# Side-chain substitutions in a minibinder against the KilA-N DNA-binding domain-containing protein

Target, the KilA-N DNA-binding domain-containing protein: MTTQVSVETLSTITYKQIPVITTELLAHLYGTEAICIRQNHHENKGRFIEEKHFFKLEGETLREFKHRVAFNYSVKIARNVRSLILWTERGAARHAKMLETDRA

Starting minibinder: SEDEDFDALVVLAKHFIYFAKGSGNASLERLIRQLLEILRAARRGDVDAALAALSRVESSSDDPILQRLAERVRAWIERRRRRQ

The two are predicted to dock like this:
């Protein structure tokens, strides 16, 4: 990427007019890997409520979302992914609280 | 490298500034903006002032997103200080 495309133009993406972030960005915040976030979600499904903590996009909904955010450099979605989890602030905060340091 | 780690933290902080702003969380937005300024001050060599300001930010909120980002900023500042 040339210097003409500034990371300063990054902006928050939304879904249903709610700001959301990807699992990868959330993992970066916590100093961990995306798989750890996914595992925490899987092991604690009852603590994460759809539309409150996350959205799961698949099928037509995912295709529409991919088209809407195609030009947003902060969203990196693999072409062949079949489902996508997007985290709200409440979901991100819950992960942060539950994933007390793994750096020991 | 230290420069790559600094750049990555700046990008991370900016993402969460916009995320907090879009979420209507003005308190979190303001505190993360302070973290970004603290990080830049430490980069310039104002390490003692940066660490004092960081402690104030850490104690002013128990928001878990803020605390994790502050932890990342503190780790960078401490690594830089140990190398001097």

All structures and binding effects described here come from computation, not from experiment.

## 1. Mutant F19Q/G22T

F19Q/G22T is inferior by the score to the starting design, which remains the baseline. In the binder's first helix, F19 lies against target P19, V20, I21, T88 and E89, while G22 only grazes target P19. The mutant cannot be placed reliably on the target. A polar amide probably suits this largely nonpolar patch less than a phenyl ring does, though the threonine may also contribute.

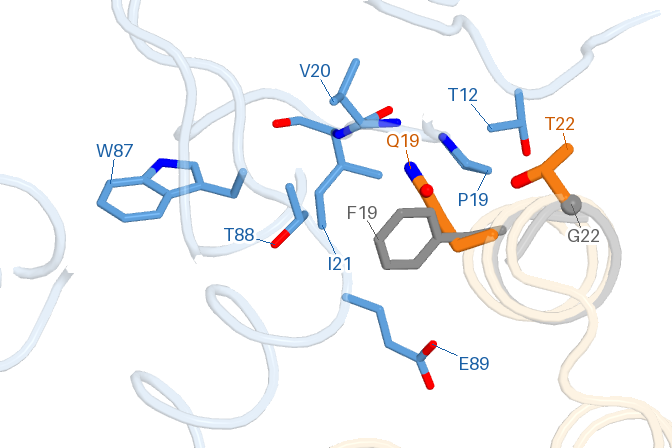
F19Q/G22T laid onto the baseline pose near target P19, V20, I21 and E89, with old side chains gray, new ones orange and target residues blue. Each close-up shows one of several predicted models, with close polar atoms joined by dashes; the text goes by what most predictions agree on, which may be fewer bonds.

## 2. Mutant F19Q/P64Q/L69M

The score rates F19Q/P64Q/L69M inferior to the baseline. Besides removing the ring at binder position 19, it alters two residues in helix 4: P64, which rests on target A93, A96 and K97, and L69, which touches target L29. No dependable pose emerges. F19Q is the common factor with mutant 1, but three hydrophobic contact residues change at once.

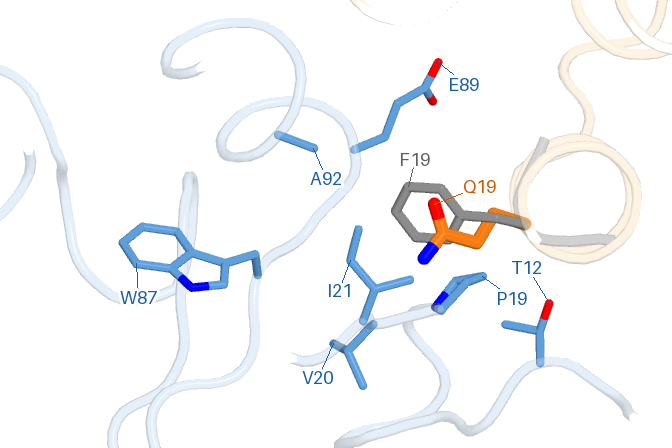
F19Q laid onto the baseline pose beside target P19, V20, I21 and E89.

## 3. Mutant L12M/F16Y/E71K

L12M/F16Y/E71K also scores as inferior. In the baseline, binder L12 meets target H28 and L29, F16 covers target I21, L25 and L29, and E71 has no steady partner. The mutant's placement is uncertain, so its contacts cannot be read. Tyrosine might bury a hydroxyl among aliphatic side chains, and methionine might fit less snugly than leucine.

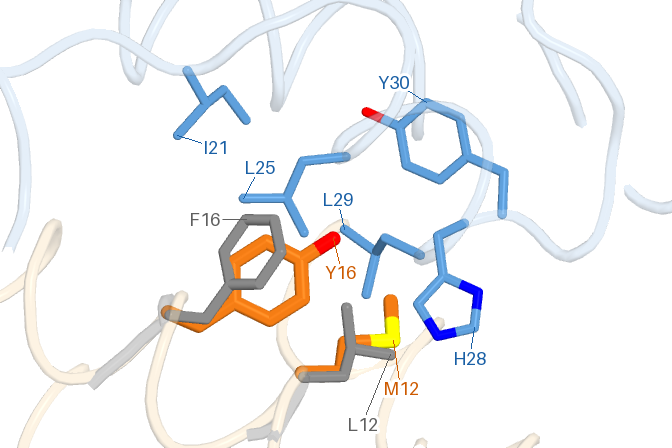
F16Y and L12M laid onto the baseline pose near target I21, L25, H28 and L29.

## 4. Mutant A8L/F19L/N25K

With A8L/F19L/N25K the score is essentially unchanged, and the baseline stays. Binder L19 keeps target P19, V20 and E89 but loses I21 and T88. In the binder's loop, K25 replaces asparagine's hydrogen bond to target E89 with a salt bridge. L8, like the alanine, only brushes target H28, and binder P64 loses target K97. Leucine seems to preserve enough nonpolar surface at position 19, although the salt bridge could be masking a cost.

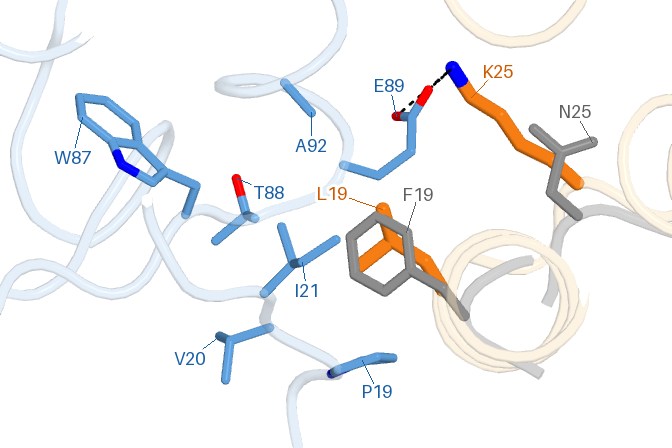
F19L and N25K beside target P19, V20, I21 and E89.

## 5. Mutant V11M/Y18S/I65L

V11M/Y18S/I65L is far superior by the score and becomes the baseline. In helix 1, binder V11 hardly reaches target V7 and L10, whereas the longer M11 settles against both and extends to L25 and S74. Binder Y18 contacts target L10 and makes a backbone hydrogen bond to T12; the small S18 touches target P19 instead. In helix 4, L65 keeps isoleucine's partners, target A92 and A93.

Elsewhere, binder D7 and V10 gain target V7, and binder A8 gains target H28. Binder F16, S23 and P64 lose target I21, E89 and A93, respectively. Methionine filling a hydrophobic site is a plausible source of the gain, but the three substitutions are not tested separately.

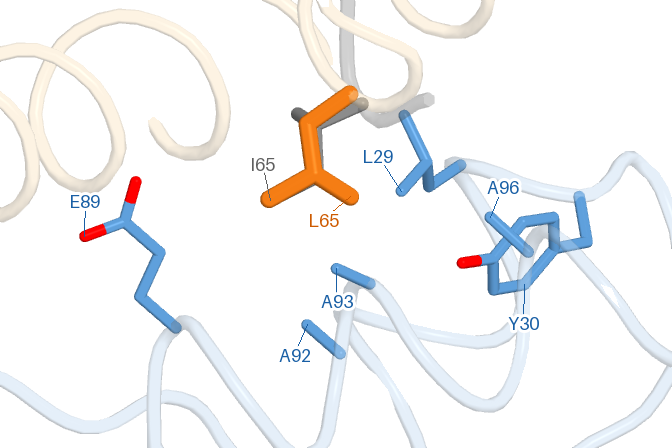
I65L beside target A92 and A93, with L29 and Y30 also drawn.

## 6. Mutant F19S/G22Y

Against the new baseline, F19S/G22Y is far inferior by the score. Binder S19 retains only target E89, giving up P19, I21 and T88. Y22 merely skims target Q17, I18 and P19, where glycine has no steady contact. Binder H15 trades target T12 and L25 for P19 and V20. Serine is probably too small and polar to cover the patch that phenylalanine leaves.

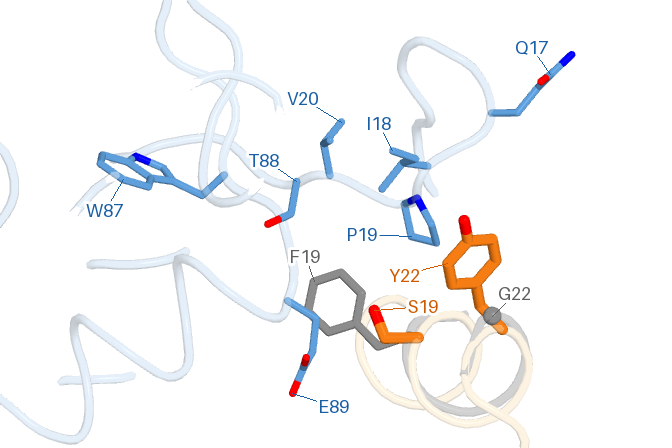
F19S and G22Y near target Q17, I18, P19 and E89.

## 7. Mutant D5E/F19Q/L69F

D5E/F19Q/L69F comes out far inferior by the score, and its pose is unreliable. In the baseline, binder D5 is only marginally in touch with target H28, and L69 leans on target L29. The larger F69 may crowd that contact, but the loss of binder F19 from its nonpolar patch is again a likely cause.

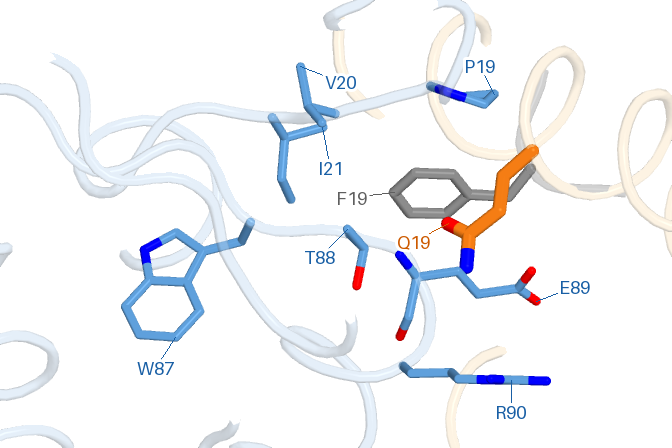
F19Q laid onto the baseline pose near target P19, I21, T88 and E89.

## 8. Mutant H15Y/E71Q/R72N

By the score, H15Y/E71Q/R72N is far inferior. Binder Y15 keeps histidine's contacts with target T12, I21 and L25 and adds backbone hydrogen bonds involving T12 and V20. Binder R72 bonds to the backbone of target H28 and touches L29 and G31, while the shorter N72 only bonds to the L29 backbone. Position 71 stays clear of the target.

The binder shifts, and its D7, A8 and V10 lose target V7 and H28. New hydrogen bonds apparently do not make up for loosening the start of helix 1.

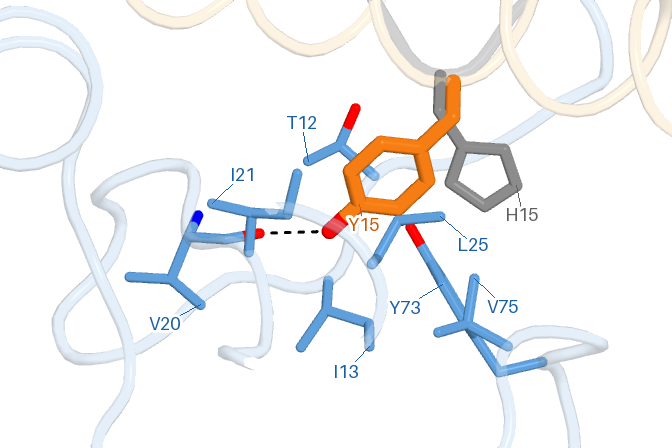
H15Y near target T12, V20, I21 and L25, with the old binder laid onto the new pose.

## 9. Mutant H15L/F19Q/E71R

H15L/F19Q/E71R scores as far inferior and has no trustworthy placement. It changes two residues one helical turn apart, binder H15 and F19, which both touch target I21. Leucine lacks histidine's flat, polar ring, but with F19Q present its own effect is unclear. Binder E71 has no steady contact to lose.

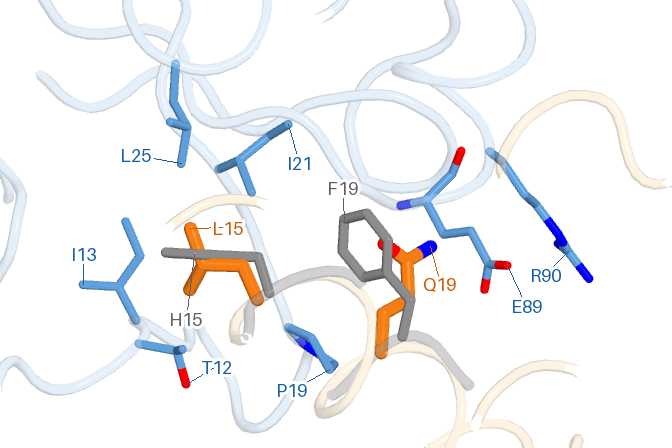
F19Q and H15L laid onto the baseline pose near target T12, P19, I21 and L25.

## 10. Mutant H15F/R68V

For H15F/R68V, the score is inferior to the baseline's. Binder F15 leaves target T12 and L25 for P19, V20 and E89, keeping I21. The pose moves, and binder F19 loses target P19, I21 and T88, which suggests that the two rings compete for one patch. Binder V68 still touches target L29 and Y30, but sheds both arginine's hydrogen bond to the Y30 backbone and its like-charge approach to target R103.

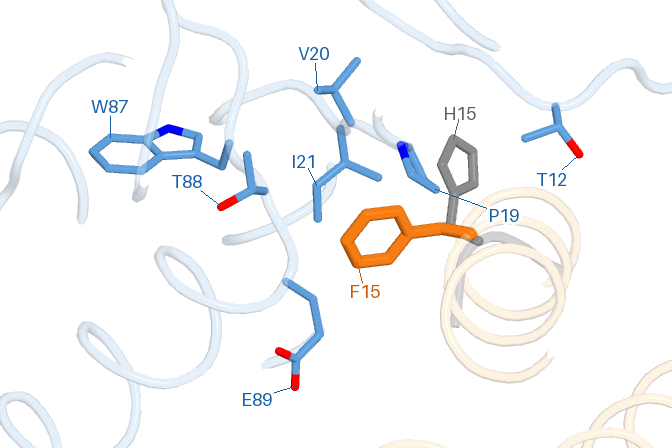
H15F among target T12, P19, V20, I21 and E89.

## 11. Mutant D7N/R68W

D7N/R68W proves far inferior by the score, with no reliable pose. Binder D7 lies against target V7, and asparagine keeps its size while removing the charge. At binder position 68, a rigid indole replaces the flexible arginine that runs along target L29 and Y30. Poor accommodation of that bulk is possible, though D7N cannot be excluded.

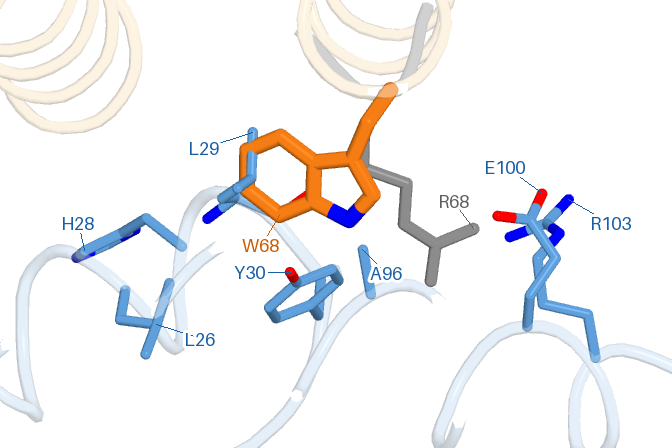
R68W laid onto the baseline pose near target L29, Y30 and R103.

## 12. Mutant D7Y/L65I/R68A

The score finds D7Y/L65I/R68A far inferior. Binder Y7 exchanges target V7 for V5 and L10, bonding to the V5 backbone. I65 holds target A92 but not A93, and A68 touches target L29 and Y30 without arginine's hydrogen bond. Binder M11 also loses target V7, K14 its bond to the target E8 backbone, and H15 its contact with target T12. Both helices change their contacts, so no single substitution can be blamed.

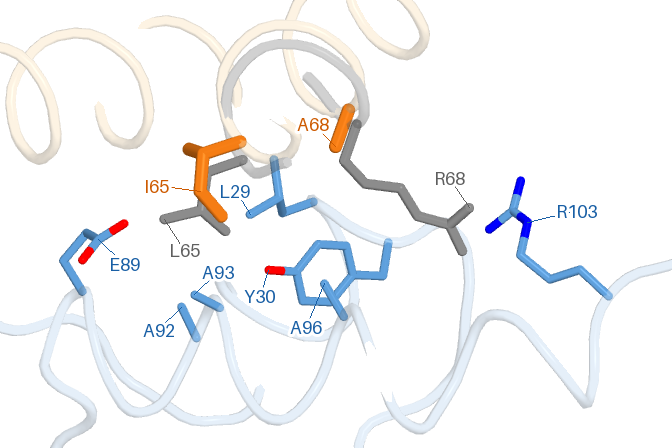
R68A and L65I near target L29, Y30, A92 and A93.

## 13. Mutant F19G/E71A

F19G/E71A is far inferior by the score and cannot be positioned with confidence. Since binder E71 makes no steady contact, F19G is the likelier cause. Glycine leaves no side chain to cover target P19, I21, T88 and E89, and it also tends to destabilize helices.

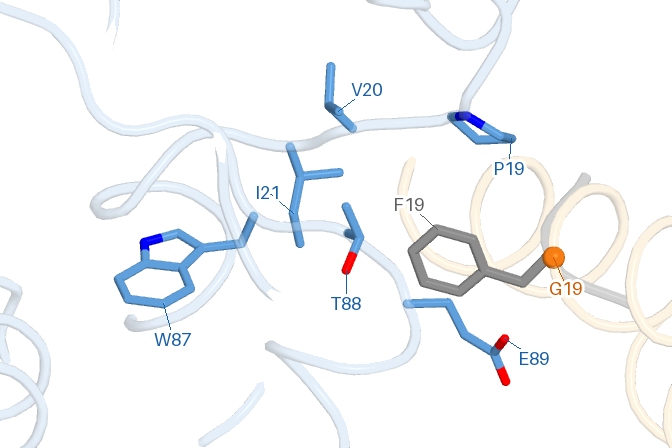
F19G beside target P19, I21, T88 and E89.

## 14. Mutant L12E/K14Y/S18H

L12E/K14Y/S18H likewise scores as far inferior, and its placement is uncertain. In the baseline, binder L12 sits against target L25, H28 and L29, a poor setting for a carboxylate. Binder K14 hydrogen-bonds to the backbone of target E8 and L10, an arrangement tyrosine is unlikely to reproduce. H18 adds bulk where serine meets target P19. Any of these could contribute.

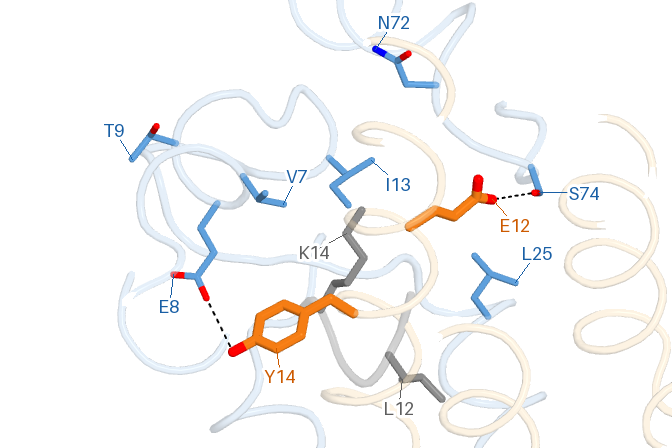
K14Y and L12E near target V7, E8, T9 and L25.

## 15. Mutant K14R/E71H/R72K

With K14R/E71H/R72K, the design is far inferior by the score. Binder R14 loses lysine's backbone hydrogen bonds and finds no steady partner, and H71 has none either. K72 bonds to the backbone of target L29 instead of H28 and loses G31. As in mutant 8, the binder shifts and its D7, A8 and V10 let go. Keeping the positive charges is not enough, which suggests that side-chain length and hydrogen-bond geometry matter.

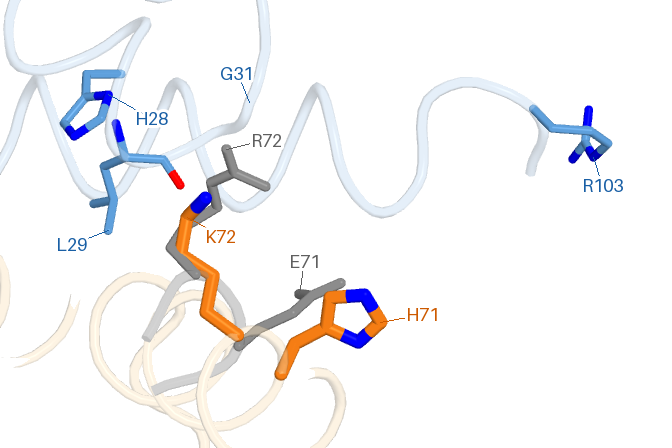
R72K and E71H near target H28, L29 and G31.

## 16. Mutant R40M/L65Y/R68F

R40M/L65Y/R68F ranks as far inferior by the score and yields no dependable pose. Methionine cannot maintain the salt bridge between R40, in binder helix 2, and target E8. Binder Y65 brings a large ring to the spot where leucine meets target A92 and A93, while F68 cannot supply arginine's hydrogen bond to the target Y30 backbone. Crowding and lost polar contacts are both plausible explanations.

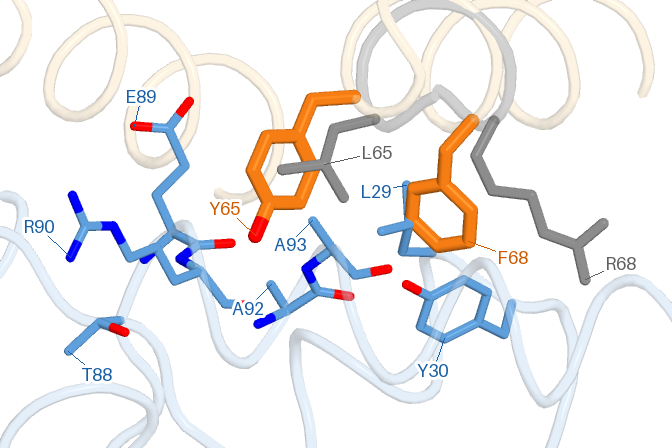
R68F and L65Y laid onto the baseline pose near target L29, Y30, A92 and A93.

## 17. Mutant L12I/G22Y

L12I/G22Y is superior by the score and takes over as the baseline. Binder I12 keeps leucine's contacts with target L25, H28 and L29. Y22 now lies against target I18 and P19, extending the interface where glycine offers no side chain. The same tyrosine only skims this loop in mutant 6, so it may need F19 alongside to seat properly. Its contribution cannot be separated from that of L12I.

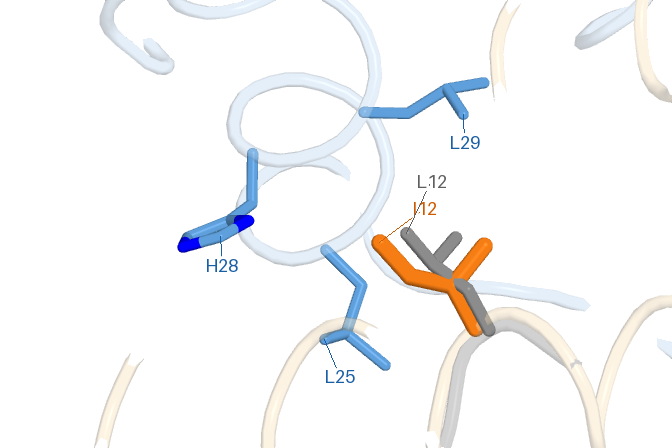
L12I against target L25, H28 and L29.

## 18. Mutant K14L/H15F

Compared with this baseline, K14L/H15F is inferior by the score. Binder L14 touches target L10 but cannot make lysine's hydrogen bonds to the backbone of target V7, E8 and L10. F15 again leaves target T12 for P19, V20 and E89, keeping I21. The pose shifts, and binder D7, V10 and M11 all lose target V7. Extra hydrophobic surface seems a poor trade for this polar anchor.

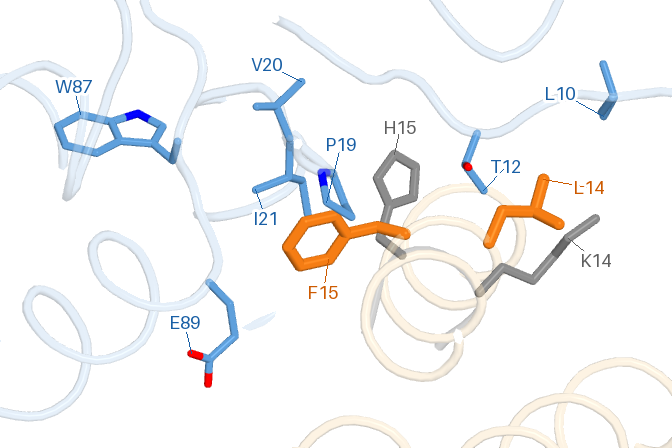
H15F and K14L near target L10, T12, P19 and I21.

## 19. Mutant H15F/S18E

H15F/S18E is far inferior by the score. Binder E18 keeps target P19 and adds T12, but forms no salt bridge. F15 once more occupies target P19, V20, I21 and E89, while binder F19 loses the first three. As in mutant 10, the new ring appears to displace F19, and the charged glutamate may add to the cost.

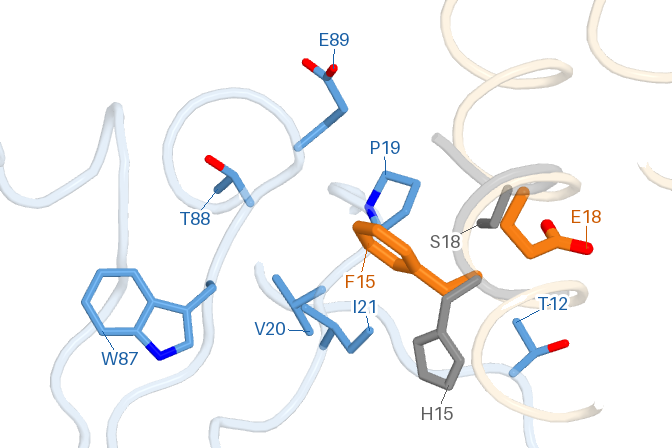
H15F and S18E near target T12, P19, V20 and I21.

## The resulting design

Mutant 17 is the best overall, carrying V11M/L12I/Y18S/G22Y/I65L. It is far superior to the starting design by the score, and its interface is predicted with confidence.

Final sequence: SEDEDFDALVMIAKHFISFAKYSGNASLERLIRQLLEILRAARRGDVDAALAALSRVESSSDDPLLQRLAERVRAWIERRRRRQ

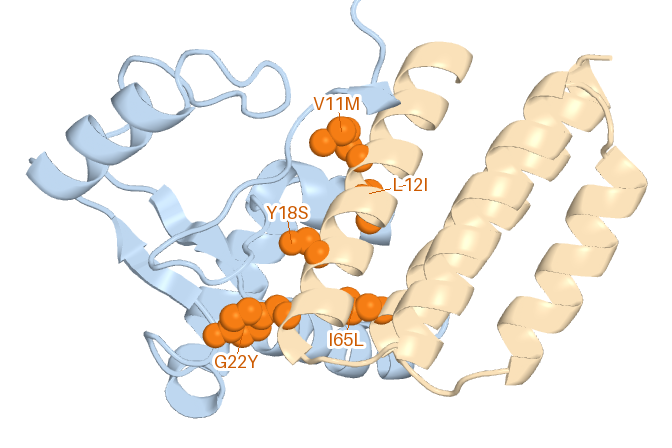
The whole final complex, with the target pale blue, the binder pale orange and the side chains that differ from the start as orange spheres.

## What this target wants from a binder

The predictions favor a hydrophobic stripe along binder helix 1. M11 reaches target V7, L10, L25 and S74, a branched aliphatic residue at position 12 meets target L25, H28 and L29, and F16 adds to the cover of L29. F19 spans target P19, V20, I21, T88 and E89, with the small S18 and aromatic Y22 beside target P19. On helix 4, L65 suits target A92 and A93, and L69 touches target L29.

Around this core, the models favor specific polar side chains. Binder K14 bonds to the backbone of target V7, E8 and L10, H15 fits by target T12 and I21, and R40 pairs with target E8. Binder R68 and R72 lie along target L29 while bonding to the backbone, at target L99 and H28 respectively in the final model.

The predictions argue most consistently against glutamine, serine or glycine at binder position 19, where leucine is the only replacement seen without a loss. They also disfavor a phenylalanine at 15 that competes with F19, a charge at 12, aromatic bulk at 65 or 68, and replacement of K14 or R72, even with the same charge. Because every mutant combines substitutions, these preferences are inferred from patterns, and any gain in affinity remains a prediction.